# A nanobody interface with a DUF1330 protein

The target is a DUF1330 domain-containing protein from Roseobacteraceae, possibly represented here by a single domain. Its site comprises the start of a helix, the loop preceding it, and neighboring strands and loops.

Target sequence: MSVYVIACLTPDPEQMDAYQTYMATALPLLEKVGGKLSQHFPVGDVVVGEKPTEAIMVVEYPDIAAVHALFDSDEYQQLIPVRDRAFSTYSVSIVS

Starting nanobody (VHH, 112 residues): EVQLVESGGGLVQAGGSLRLSCVASGIIISTAQLAWYRQPPGNERDWVATIIGDRIRYADSVKGRFTVSRDNAKNTLYLQMNSLEPEDTATYYCWDLWNNIWGQGTLVTVSS

Computed backbone of the complex, before any changes:
């Protein structure tokens, strides 16, 4: 059963090299576990409340095990310092 | 499909000014996350400026001389370059970070 994952991201506009490195490395790892980028949106103007994030990615994985296979992998763990430079805020959640 | 087309490059004397344009299609400039880069002859691409929402940031080497702006009606990003020096000679590219799309570039040559 497929699961969807939402990533909420705020790229740091001064760290575009880290952003490029993270995306170039993380997207192939996502594909290796069967993940597929379903949607990605820059967040526009707020209609109600506070702006939640600057960008949203929706990724479809074949199951929950694939999600953990990516994020728990040694390859992904090695990217965390680059990720933390690239984004001032970063969260990933499984949604139904 | 997303496309970015730069224009406005050319030959200019040191101390002069030039305005580069990046015309976008397939995205909305007002919400896009975009950057300007430049590639000097024989060198790698260097970051120039980034615009994400209302946040604009510049490389130290161009801060105070270059200004990024948008024209939402024309779906165009601009780079106003003032006080140009020979070291600003490069091919200038705009880049859409979300779609990972680069324009073809526009050559700026600053003569002394």

All structures and binding changes below come from computation, not experiment. Numbering runs sequentially along each chain rather than following an antibody scheme. Each mutant is made from, and compared with, the incumbent, the best design so far.

## CDR3 and CDR2 at the target's helix and loop

Glycine in place of the binder's Trp95, in CDR3, sends computed binding sharply down. The tryptophan lies against Met16, Tyr19 and Gln20 of the target helix, and without it no reliable complex is predicted. Its broad ring probably supplies buried surface that glycine cannot.

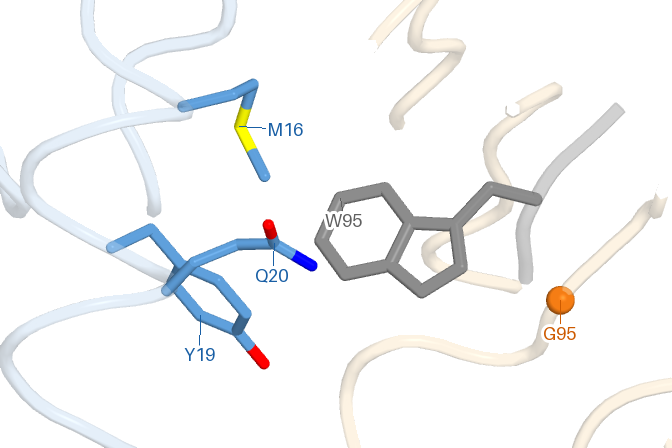
Glycine in place of Trp95 near Met16, Tyr19 and Gln20, with the old side chain gray, the new orange and target residues blue. Throughout, dashed lines are the polar contacts of just the one model drawn; the description keeps to bonds found in a majority of the models.

Tyrosine in place of Ile52, in CDR2, is predicted to be strongly deleterious. Isoleucine fits against the target's Pro11, Pro13 and Glu54, whereas the mutant finds no dependable binding mode. The aromatic ring may be too large for this space.

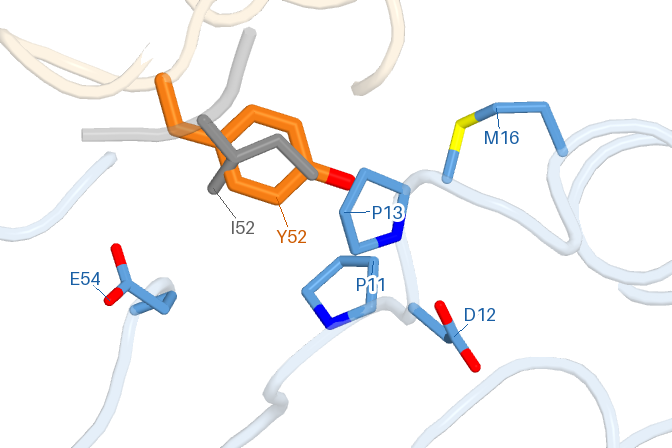
Tyrosine in place of Ile52, near the target's Pro11, Pro13 and Glu54.

With tyrosine in place of Arg55 and phenylalanine in place of Leu97, computed binding falls steeply. In the incumbent, Arg55 hydrogen-bonds to the backbone of target Pro11 and touches Pro13, while Leu97 rests on target Tyr19 and hydrogen-bonds to it through its own backbone. The mutant's placement is uncertain, and neither mutation can be blamed individually.

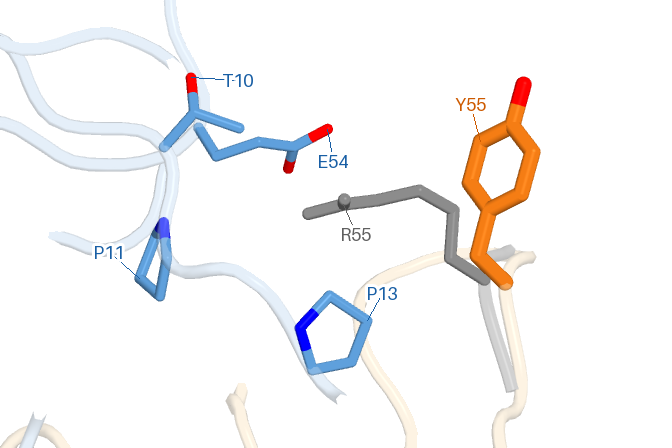
Tyrosine in place of Arg55, overlaid on the earlier pose, near the target's Thr10, Pro11, Pro13 and Glu54.

Serine in place of Thr50, in CDR2, is predicted to be beneficial. Both residues hydrogen-bond to the backbone of target Pro13 and touch Pro13 and Met16. The binder's framework Tyr37 now also reaches Met16 and hydrogen-bonds to Asp17. Dropping a methyl group while keeping the hydroxyl may let the surfaces settle together. This mutant becomes the incumbent.

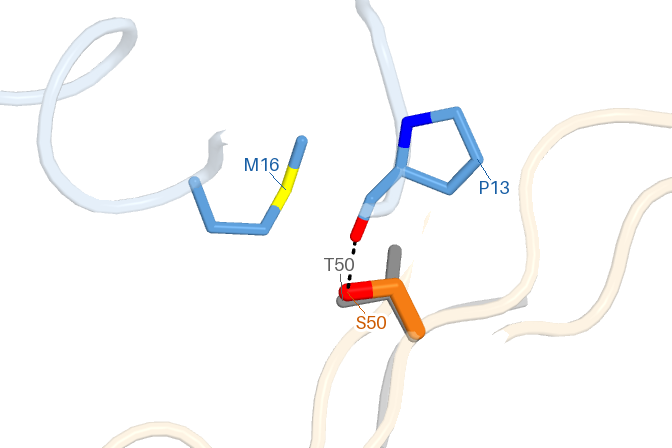
Serine in place of Thr50, beside the target's Pro13 and Met16.

Glutamate in place of the binder's Gly53 brings a large drop in computed binding. Glycine only grazes the target's Lys51 and Glu54, and the mutant cannot be placed with confidence. Repulsion from Glu54 or strain in the CDR2 turn could be responsible.

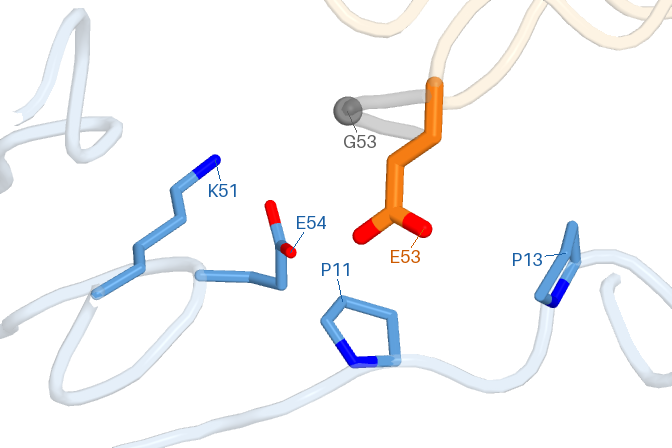
Glutamate in place of Gly53, near the target's Lys51 and Glu54.

Methionine in place of the binder's Arg57 is predicted to be highly deleterious. Arginine lies along the target's Pro13 and Glu14 and forms a salt bridge with the latter. Methionine offers a long chain without the charge, which may explain why no convincing complex emerges.

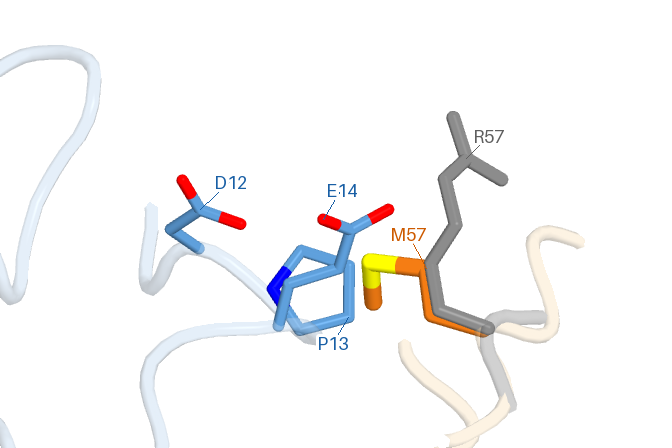
Methionine in place of Arg57, overlaid on the earlier pose, near the target's Asp12, Pro13 and Glu14.

Computed binding goes far down with tryptophan in place of Ile52. In this incumbent, isoleucine touches the target's Met16 as well as Pro11, Pro13 and Glu54. As with tyrosine, no reliable pose remains, suggesting limited room for aromatic rings.

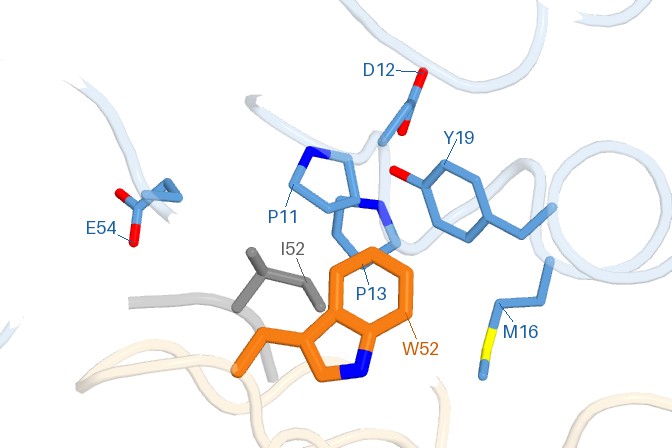
Tryptophan in place of Ile52, among the target's Pro11, Pro13, Met16 and Glu54.

Valine in place of Ser50 is predicted to be severely deleterious, leaving no trustworthy pose. Valine cannot make serine's side-chain hydrogen bond to the backbone of target Pro13. Since the similarly shaped threonine is accommodated, the likely problem is a methyl group where a hydroxyl is needed.

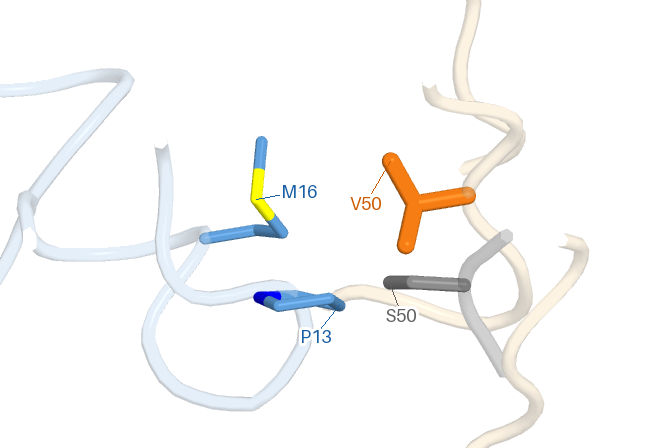
Valine in place of Ser50, beside the target's Pro13 and Met16.

## The target's strands and their CDR3 neighbors

With leucine in place of Trp98, in CDR3, computed binding goes up. Tryptophan touches the target's Leu9, His40, Pro42, Ala55 and Met57, and its backbone hydrogen-bonds to His40. Leucine gives up that bond and the Leu9 and Met57 contacts, keeps the others and adds Phe41. Meanwhile, the binder's Asn99 meets and hydrogen-bonds to His40, and its Ala35 reaches Met16. The smaller side chain apparently allows a better overall fit, and this mutant takes over as incumbent.

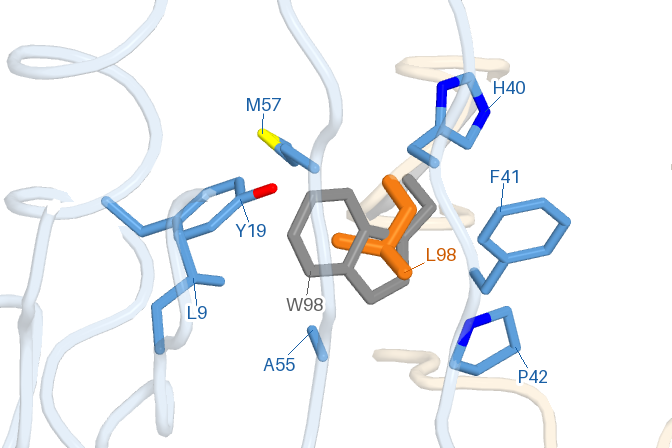
Leucine in place of Trp98, with the target's Leu9, His40, Phe41, Pro42, Ala55 and Met57.

Glutamate in place of Ser50, together with lysine in place of Leu97, lowers computed binding greatly. Ser50 bonds to the backbone of target Pro13, and Leu97 now nestles among the target's Pro11, Met16 and Tyr19. The mutant has no credible pose. Burying a charge could be costly at either position, but the two effects cannot be separated.

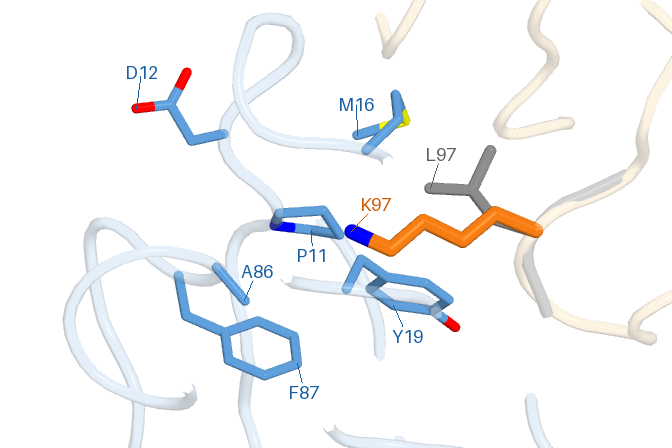
Lysine in place of Leu97, overlaid on the earlier pose, near the target's Pro11, Met16 and Tyr19.

Isoleucine in place of Leu97 is predicted to be roughly neutral. It still touches the target's Met16 and Tyr19 but loses Pro11 and the backbone hydrogen bond to Tyr19. Elsewhere, binder Gln33 gains contact with Pro42, while Ala35 and Ser50 part from Met16, and Leu98 from Phe41. Similar hydrophobic bulk seems sufficient despite these shifts. The incumbent keeps its leucine.

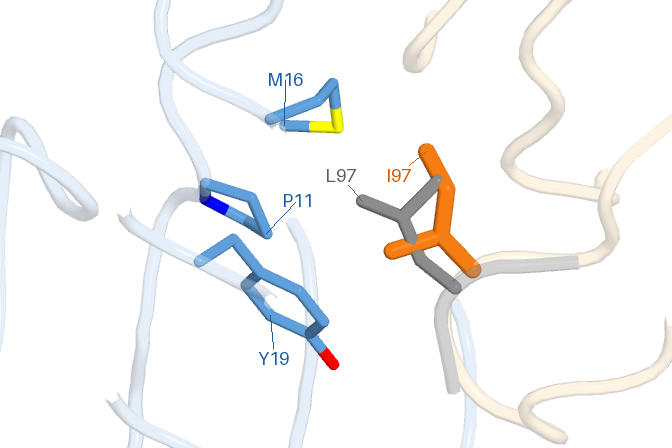
Isoleucine in place of Leu97, with the target's Pro11, Met16 and Tyr19.

## CDR2 around the target's Pro13 and Glu14

Tyrosine in place of Arg57 drives computed binding far down. The nanobody adopts a different pose, in which tyrosine meets the target's Leu27 and Leu37 and hydrogen-bonds to Glu31, away from Pro13 and Glu14. As with methionine, losing the salt bridge to Glu14 plausibly undermines the original arrangement.

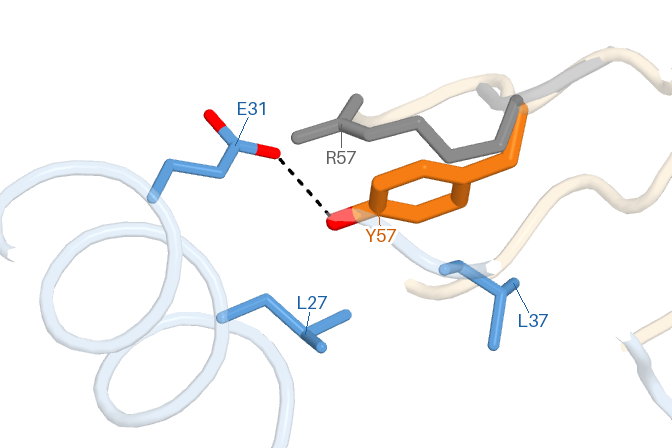
Tyrosine in place of Arg57, with the old binder overlaid on the new pose, near the target's Leu27, Glu31 and Leu37.

Alanine in place of Ser50 is predicted to be deleterious. It still touches the target's Pro13 and Met16, and binder Thr31 gains contact with Pro42, but the hydrogen bond to Pro13 disappears. The decline is milder than that seen with valine, suggesting that both the hydroxyl and small size matter.

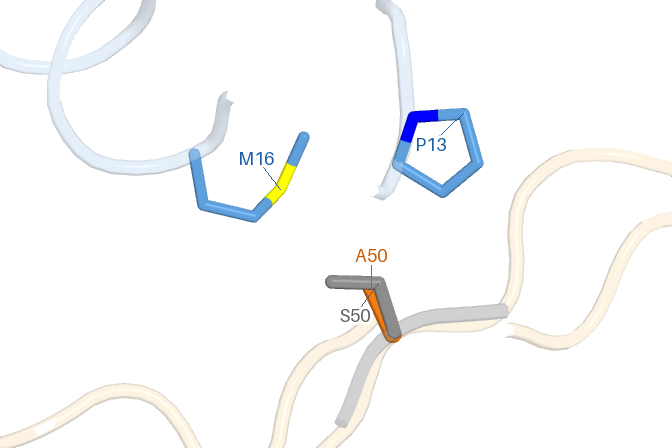
Alanine in place of Ser50, beside the target's Pro13 and Met16.

Computed binding goes down with proline in place of Ser50 and lysine in place of Arg57. Lysine preserves arginine's contacts, including the salt bridge to target Glu14. Proline touches Pro13 and Met16 but lacks serine's hydrogen bond. The binder's Ala35, Tyr37 and Trp47 also lose their respective links to Met16, Asp17 and Glu14. The alanine result makes the missing hydroxyl a suspect, although lysine may contribute.

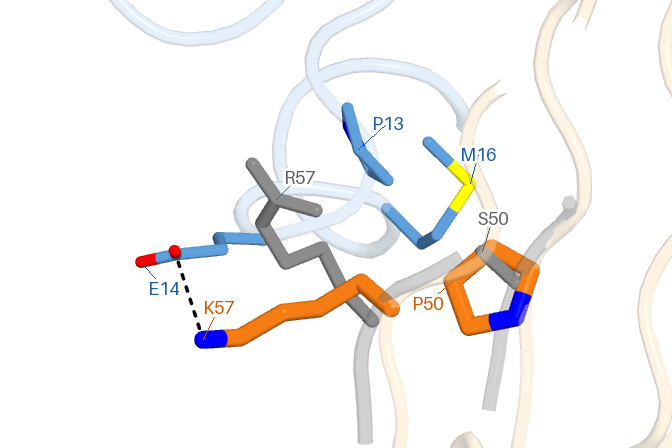
Proline in place of Ser50 and lysine in place of Arg57, near the target's Pro13, Glu14 and Met16.

Valine in place of Ser50 and serine in place of Ile52 are together predicted to be strongly deleterious, with no reliable complex. The pair removes the hydroxyl that bonds to target Pro13 and shrinks the side chain covering Pro11, Pro13 and Glu54. Valine alone already causes a comparable fall, so little can be concluded about serine at 52.

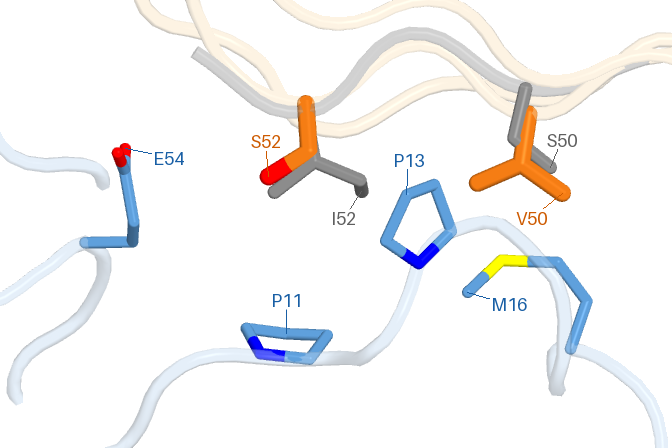
Valine in place of Ser50 and serine in place of Ile52, overlaid on the earlier pose, near the target's Pro11, Pro13, Met16 and Glu54.

## CDR1 and the target's Pro42 to Asp45

With tyrosine in place of Thr31 and leucine in place of Gln33, both in CDR1, computed binding goes up. Threonine touches only the target's Gly44, whereas tyrosine spans Pro42, Gly44 and Asp45 and hydrogen-bonds to Asp45. Leucine keeps glutamine's contact with Pro11 and trades its hydrogen bond to the Glu54 backbone for contact with Pro42. Both plausibly cover nonpolar surface better, though their separate contributions are unknown. Both mutations are retained.

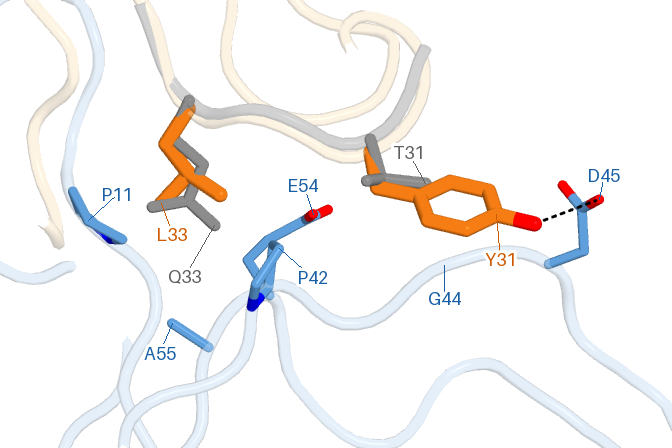
Tyrosine in place of Thr31 and leucine in place of Gln33, with the target's Pro11, Pro42, Gly44, Asp45 and Glu54.

## What the target asks of a binder

The best design carries Tyr31, Leu33, Ser50 and Leu98. Its interface is modelled with confidence, and its computed binding is far above that of the starting nanobody.

Final sequence: EVQLVESGGGLVQAGGSLRLSCVASGIIISYALLAWYRQPPGNERDWVASIIGDRIRYADSVKGRFTVSRDNAKNTLYLQMNSLEPEDTATYYCWDLLNNIWGQGTLVTVSS

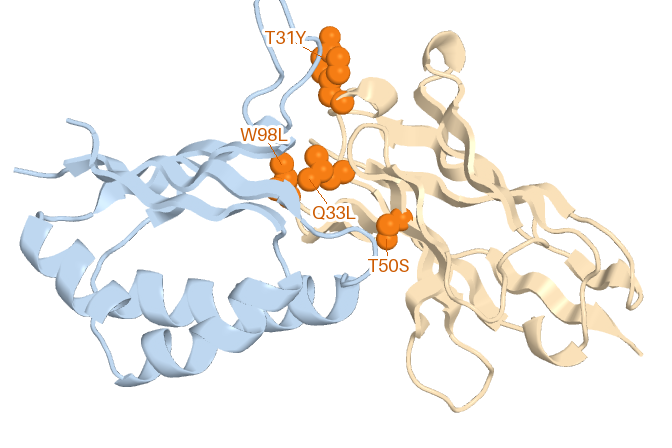
The final complex, with the target pale blue, the binder pale orange and side chains differing from the start shown as orange spheres.

Against the target's Met16 and Tyr19, the predictions favor the broad ring of binder Trp95 and an aliphatic leucine or isoleucine at 97. Framework Tyr37 and Trp47 also meet this helix, though neither is varied.

Around the target's Pro11 to Glu14, they favor a small hydroxyl-bearing residue at binder position 50, isoleucine at 52, glycine at 53 and a positive charge at 57, with arginine the best supported. Arg55 adds a hydrogen bond to the target backbone, but is never tested alone.

Along the target's His40 to Asp45, they favor leucine over tryptophan at binder position 98, where Asn99 then bonds to His40, and the pairing of Tyr31 with Leu33.

The predictions argue against stripping the ring from 95, removing the hydroxyl at 50, placing aromatic bulk at 52 or glutamate at 53, and losing the charge at 57.